# Mutating a nanobody against a Wallemia Pru domain-containing protein

The starting design was a 115-residue nanobody with no well-defined placement on its target, a Pru domain-containing protein from Wallemia. All structures and binding effects described here were computed rather than measured, and may be mistaken.

Target sequence, possibly one domain of the protein: MSLVVLRAGRGFRVGESQRVEFMPDKGQIEVDVQDGLARFCWRTRATASLEEELMLFPHDSKLERVHEEPTGRTFKLTFESSQAVHFFYLQSERSDVYKDKLVDTVNAIINDPENAASLPKLPTEASIRENSAQPQSMETD

Starting nanobody: QLQLVESGGGLVQAGGSMRLSCAASRNVIFPFVGWHRQAPGKQRELVAKIIGSRITYADSVKGRFTISRDNTKNTVYLQMNSLKVEDTAVYYCAAVDARTNRLYWGQGTQVTVSS

This is the structural model for those sequences.
């Protein structure tokens, strides 16, 4: 059973530029614990197709808000060892307080997976209004 | 894209031994490699994993199975000794690509242990 579920789309960096393009696909982020590690998944909502399955290591991976994106709904998942970055855009209404709690919750799961089930629960997606408005692209840094 | 291909499965009598191999399509560093298995009507379960230099085994296989890897051949192994009928399952290789942290799965190899 997933510890975190939220509606989100994906962004992709264009080549080696600082430009990120957001795809219009409606998706869902799911975070759970597998094999003693946080597992971060992205699944399409139309077909339930699992398109991304990332294993997150303590003190290597972190979720962060992308503060230069003006809607406040963009997040990045970064990896120190590889310098990899994955971009996500929330597709539901969320308060700024919730967005910080989401970051703290996911990072707590990453750094202490064995105790992740004891974390405070976040609101279900069924209780959150859909917001599919998103930018087509952004510049990072 | 990383591809994982398992081989070495088949039929073996209880008490016997078998070695599974998992060949990776690229020469990459794997911060995680593991073997899982799925018996008929059961959920897929971890058998053995390597995270960094740390090796972990499921309790049901400790002392009988050994996971190892050969980075020069991009291959992960599972040596299975003292096999039991309960070890009958499809065995799956899993690995994380260090460049993207993506988890990849092989298509599985059948191991059948007869009494």
């Amino acid at each position: 059973m997933s510890l975190v579920v939220l509606r989100a789309g994906r962004g992709f960096r264009v080549g080696e530029s600082q430009r990120v393009e957001f795809m219009p696909d409606k998706g869902q982020i799911e975070v759970d614990v597998q094999d003693g590690l946080a597992r971060f998944c992205w699944r399409t909502r139309a077909t339930a197709s699992l398109e991304e399955e990332l294993m997150l290591f303590p003190h290597d991976s972190k979720l962060e808000r992308v503060h230069e994106e003006p809607t406040g709904r963009t997040f990045k998942l970064t990896f120190e060892s590889s310098q990899a970055v994955h971009f996500f855009y929330l597709q539901s209404e969320r308060s700024d307080v919730y967005k910080d709690k989401l970051v703290d919750t996911v990072n707590a799961i990453i750094n202490d997976p064995e105790n992740a089930a004891s974390l405070p629960k976040l609101p279900t997606e069924a209780s959150i209004r859909e917001n599919s408005a998103q930018p087509q692209s952004m510049e990072t840094d | 894209q990383l591809q994982l291909v398992e081989s070495g499965g088949g039929l073996v009598q209880a008490g016997g031994s078998m070695r599974l191999s998992c060949a990776a399509s690229r020469n990459v560093i794997f911060p995680f490699v593991g073997w899982h298995r799925q018996a008929p009507g059961k959920q897929r379960e971890l058998v053995a994993k390597i995270i960094g230099s740390r090796i972990t085994y499921a309790d049901s296989v400790k002392g009988r199975f050994t996971i190892s890897r050969d980075n020069t051949k991009n291959t992960v192994y599972l040596q299975m000794n003292s096999l039991k009928v309960e070890d009958t399952a499809v065995y799956y290789c899993a690995a994380v690509d260090a460049r993207t942290n993506r988890l990849y799965w092989g298509q599985g190899t059948q191991v059948t242990v007869s009494s």

Residues are numbered sequentially along each chain, not by an antibody scheme. Each mutant was built on, and compared with, the best design so far, called the baseline.

## L103V

L103V, in the nanobody's CDR3, underperformed in silico. Valine kept the position hydrophobic but was shorter and branched closer to the backbone. Neither version docked reliably, so no particular contact could be blamed, and the starting design remained the baseline.

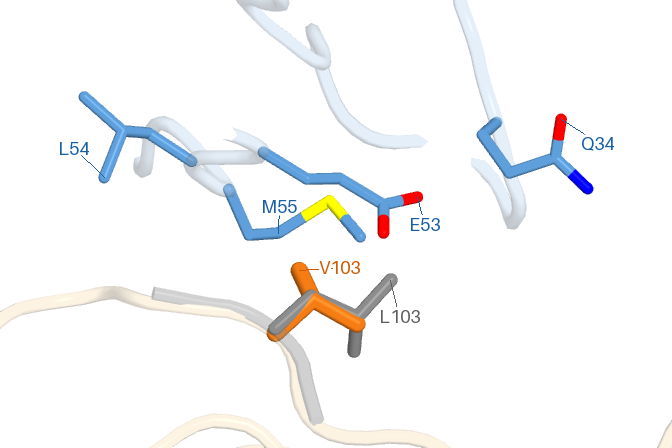
L103V, with the old side chain in gray, the new one in orange, and target residues Q34, E53, L54 and M55 in blue. Each close-up shows one of several predicted models, with close polar atoms joined by dashes; the text goes by what most predictions agree on, which may be fewer bonds.

## P31F

In CDR1, P31F gave a poorer predicted binder and was dropped. Phenylalanine offered an aromatic surface but removed proline's restraint on the backbone, and the nanobody still found no definite site.

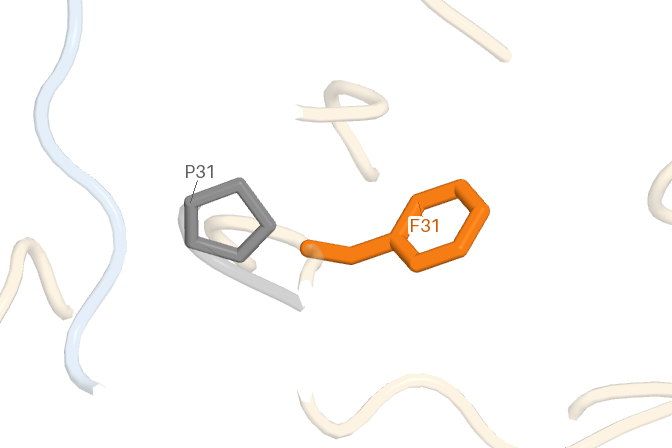
P31F, with the old binder overlaid on the new pose and no target residue close enough to draw.

## R99I

The modelled interface deteriorated with R99I. Exchanging a flexible, positively charged CDR3 side chain for a branched hydrocarbon left the docking unresolved, and arginine was retained.

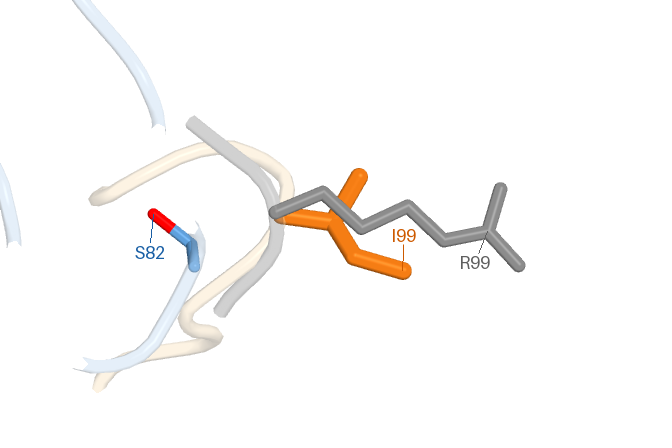
R99I beside target residue S82.

## V96I

V96I, also in CDR3, underperformed the baseline in silico. The mutation added just one methylene group, but without a dependable model of the complex the cost could not be traced to a clash.

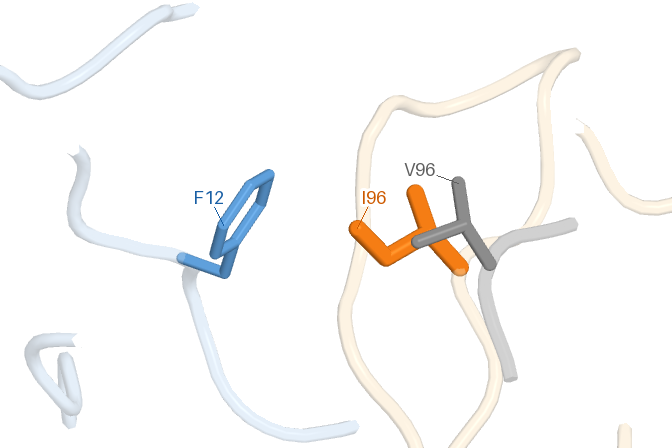
V96I and target residue F12, with the old binder superposed on the new pose.

## R99V

The R99V mutant was a poorer predicted binder, and its placement stayed uncertain. Valine thus echoed isoleucine, suggesting that a β-branched hydrophobic residue here had little to offer the starting design.

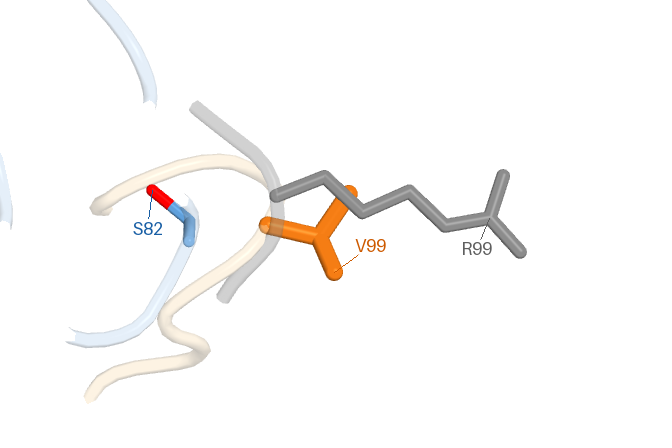
R99V shown with target residue S82.

## P31Y

With P31Y, the modelled interface deteriorated and no clear binding mode emerged. Both aromatic replacements had now fallen short, perhaps because CDR1 benefited from the compactness or rigidity of proline.

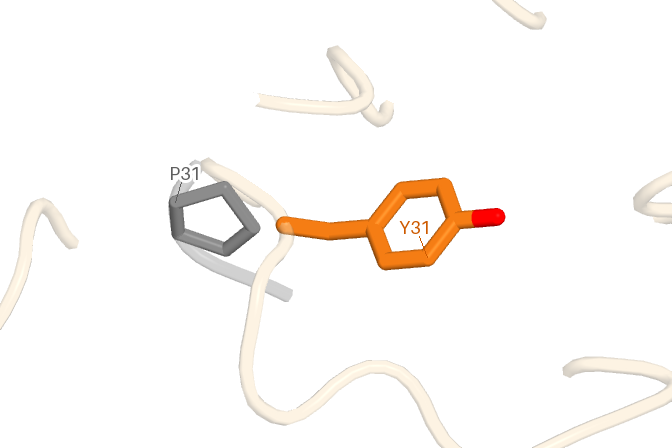
P31Y, with the old binder laid over the new pose and no target residue within drawing range.

## R102E

R102E reversed a charge in CDR3 and yielded a poorer predicted binder. The orientation on the target was doubtful both before and after, so contacts offered no explanation.

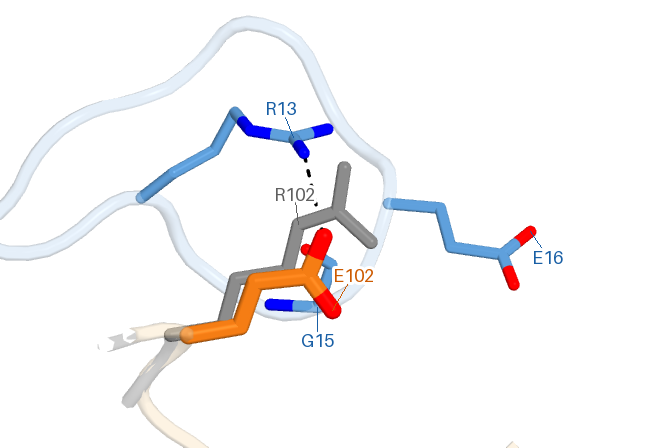
R102E with target residues R13, G15 and E16, the old binder overlaid on the new pose.

## R102Y

R102Y underperformed in silico, again without settling on the target. Since both an acidic and an aromatic replacement had lost ground, arginine's positive charge or reach may have been useful here.

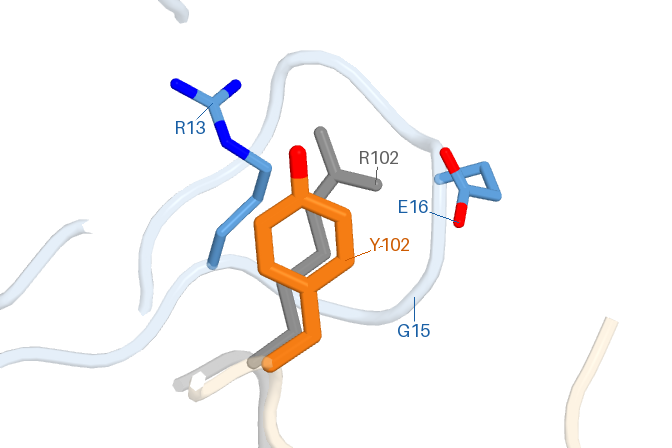
R102Y near target residues R13, G15 and E16, after superposing the old binder on the new pose.

## V96F

The modelled interface deteriorated when V96F was introduced. The docking remained ambiguous, although the result, taken with V96I, suggested that extra hydrophobic bulk was unwelcome at this position.

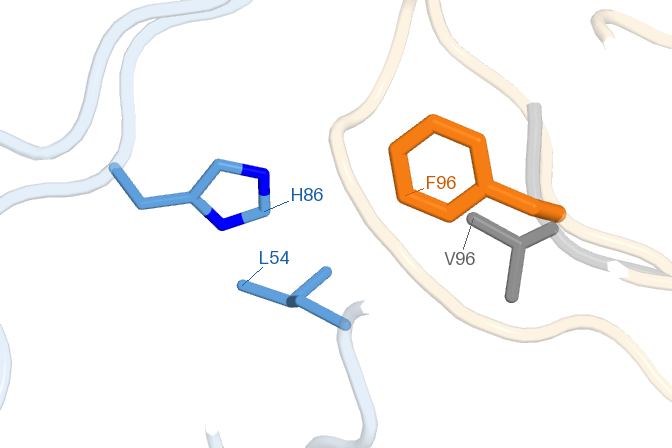
V96F with target residues L54 and H86, the old binder aligned to the new pose.

## T100Y

T100Y made the nanobody a poorer predicted binder. Tyrosine preserved a hydroxyl group in the middle of CDR3 and added a large ring, but this did not anchor the loop at any reliable site.

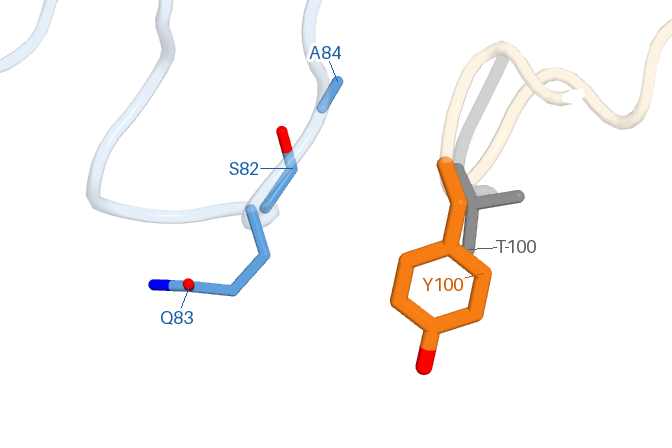
T100Y and target residues S82, Q83 and A84, with the old binder overlaid on the new pose.

## N101L

N101L, in CDR3, underperformed in silico. Leucine resembles asparagine in size but cannot form side-chain hydrogen bonds, a possible cost that the uncertain placement left unconfirmed. The baseline was still the unmodified nanobody.

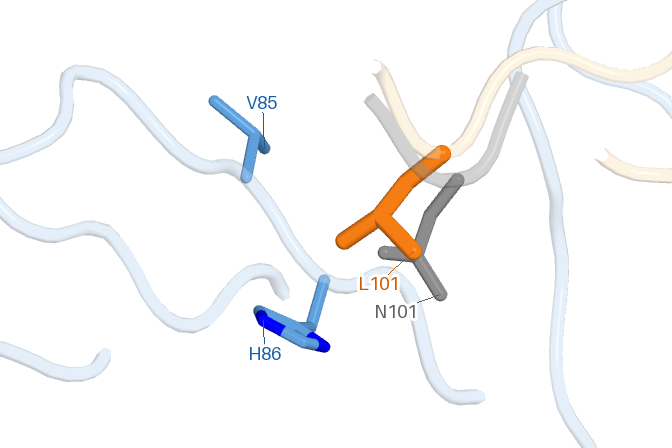
N101L beside target residues V85 and H86, with the old binder superposed on the new pose.

## A98R

The modelled interface improved greatly with A98R, which became the baseline. The nanobody now adopted a defined position, in which its CDR3 residues N101 and L103 formed backbone hydrogen bonds with M55 and E53 of a target strand.

The new arginine itself only grazed target S82, too little to explain the gain. A positive charge may have suited a site that included the acidic residues D35, E52, E53 and D60, but R98 showed no salt bridge in this mutant.

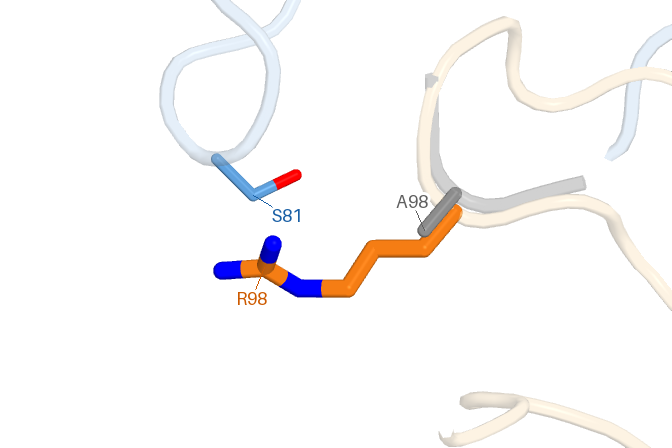
A98R shown with target residue S81.

## T56S

Added to A98R, the CDR2 mutation T56S left the modelled interface about as good as before. Neither threonine nor serine made persistent contact with the target, which probably made the methyl group dispensable. Elsewhere, nanobody F32 came to rest against target L37 without evident benefit. The mutation was not kept.

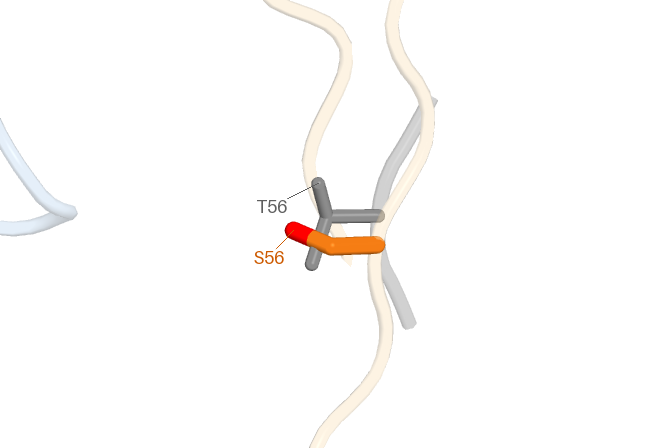
T56S, with no target residue near enough to draw.

## V28A

V28A, in CDR1, performed about level with the baseline in silico and was not carried forward. Neither side chain engaged the target consistently.

Nanobody F32 again gained contact with target L37. Meanwhile, nanobody L46 and R102 lost their packing against target D35 and E52, respectively, and the backbone hydrogen bond from nanobody R99 to target S82 disappeared. These changes apparently either balanced out or mattered little.

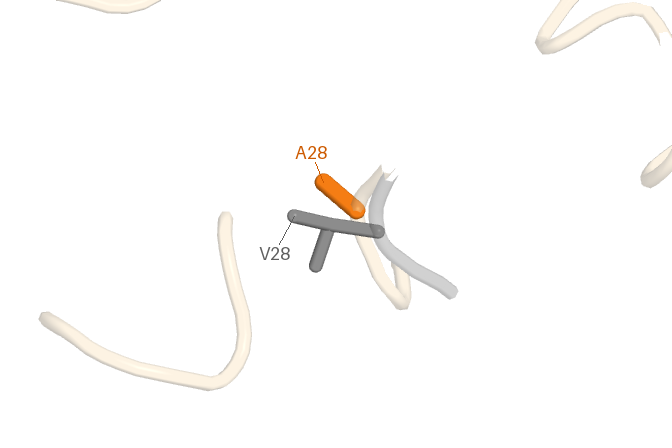
V28A, with no target residue within drawing range.

## N101A

N101A produced a poorer predicted binder and was discarded. In the baseline, N101 had lain against target F79 and hydrogen-bonded to the backbone of target M55 through both its main chain and its side chain. Alanine instead contacted target H86 as the nanobody shifted. Nanobody L46 and I51 also parted from target D35 and F57, and R99 lost its bond to target S82.

The asparagine amide probably helped hold CDR3 in register with the target strand. That reading also fitted the earlier N101L result, since neither leucine nor alanine carries a polar side chain.

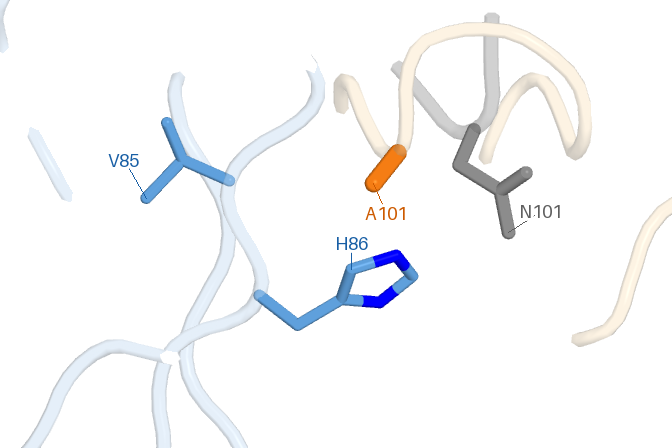
N101A with target residues V85 and H86, the old binder laid over the new pose.

## L103V on the A98R background

When L103V was combined with A98R, the modelled interface deteriorated sharply. Leucine had packed against target E53 and M55 while its backbone paired with that of E53. With valine, the nanobody no longer had a credible docking position.

Valine can make the same backbone bond, so the likelier cause was a side chain too short, or branched too early, to reproduce leucine's packing. It had now underperformed in silico on both backgrounds, and A98R alone remained the baseline.

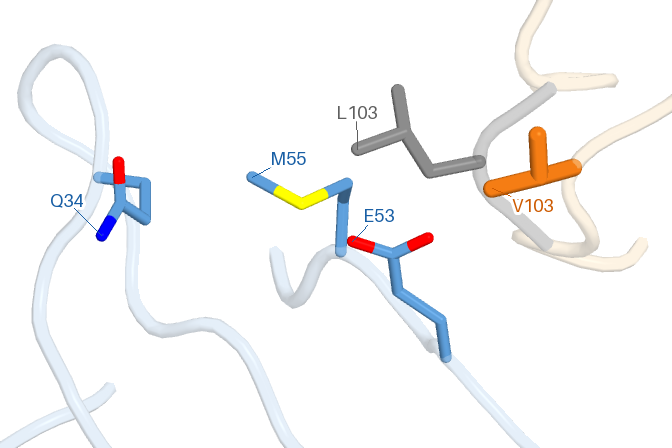
L103V among target residues Q34, E53 and M55.

## D97L

The CDR3 mutant D97L far outperformed the baseline in silico and replaced it. Neither aspartate nor leucine held a lasting contact with the target. The neighbouring R98, however, gained a salt bridge with target D60 and packed against target S81.

Nanobody F32 also met target L37, while nanobody L46, R99 and R102 gave up the same contacts as in V28A. Because that pattern had been neutral there, the new R98 interactions were the more plausible source of the gain. Removing an adjacent negative charge may have freed the arginine to reach D60, or leucine may have reshaped the loop.

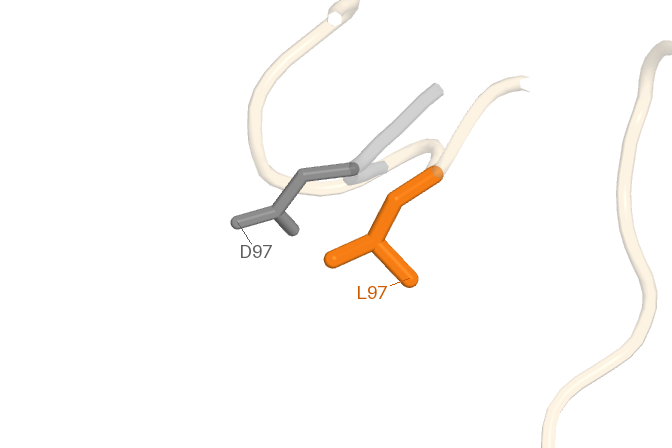
D97L, with no target residue close enough to appear.

## R99E

R99E, made on D97L/A98R, gave a better predicted binder and was kept. Glutamate, like arginine before it, merely brushed target S82, so direct contacts did not account for the improvement.

An acidic residue might have steadied CDR3 between the nanobody's own R98 and R102. Isoleucine and valine could not have supplied that attraction, although they were tested on the starting design and were not strictly comparable.

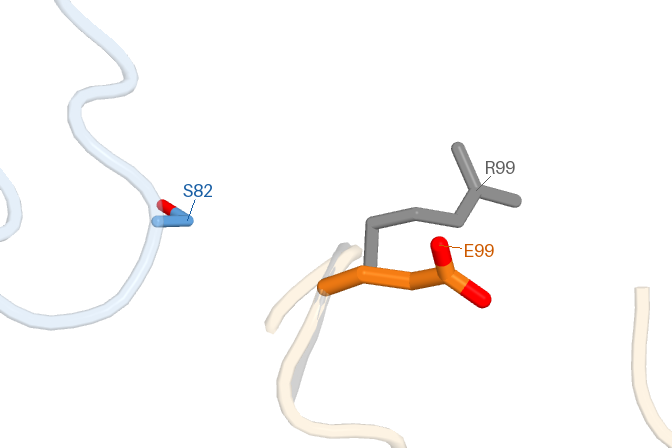
R99E next to target residue S82.

## D97L/A98R/R99E

The best design overall carried D97L/A98R/R99E. It was a far better predicted binder than the starting nanobody, and its interface was modelled with confidence.

Final sequence: QLQLVESGGGLVQAGGSMRLSCAASRNVIFPFVGWHRQAPGKQRELVAKIIGSRITYADSVKGRFTISRDNTKNTVYLQMNSLKVEDTAVYYCAAVLRETNRLYWGQGTQVTVSS

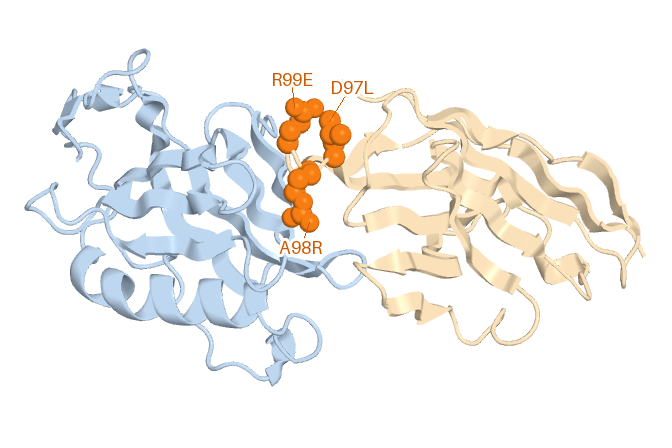
The whole final complex, with the target in pale blue, the nanobody in pale orange and the side chains of D97L/A98R/R99E as orange spheres.

## What the predictions favored

The predictions favored a binder that covered the target's hydrophobic L37, M55 and F57 with nonpolar side chains. In the final nanobody, P31, F32, I51 and V96 all met target F57, with F32 and I51 also reaching L37, and V96 reaching M55. Nanobody N101 supplied a small amide that hydrogen-bonded to the M55 backbone while nestling against target L54 and F79. Leucine at position 103 had supported the same strand in the A98R design.

Around this patch, the target's acidic residues were matched by basic or polar partners. Nanobody R98, R102 and R54 formed salt bridges with target D60, E52 and E114, respectively, while H36 and K49 hydrogen-bonded to target D35, the lysine to its backbone. Arginine at 98 fared best flanked by leucine at 97 and glutamate at 99, although these neighbours made little or no contact themselves.

The predictions disfavored aromatic residues at nanobody positions 31 and 100, added bulk at 96, β-branched hydrophobic residues at 99, loss of the amide at 101, replacement of arginine at 102, and valine at 103. Most of those tests were made before the nanobody had a defined placement, so the structural case was clearest for keeping N101 and L103.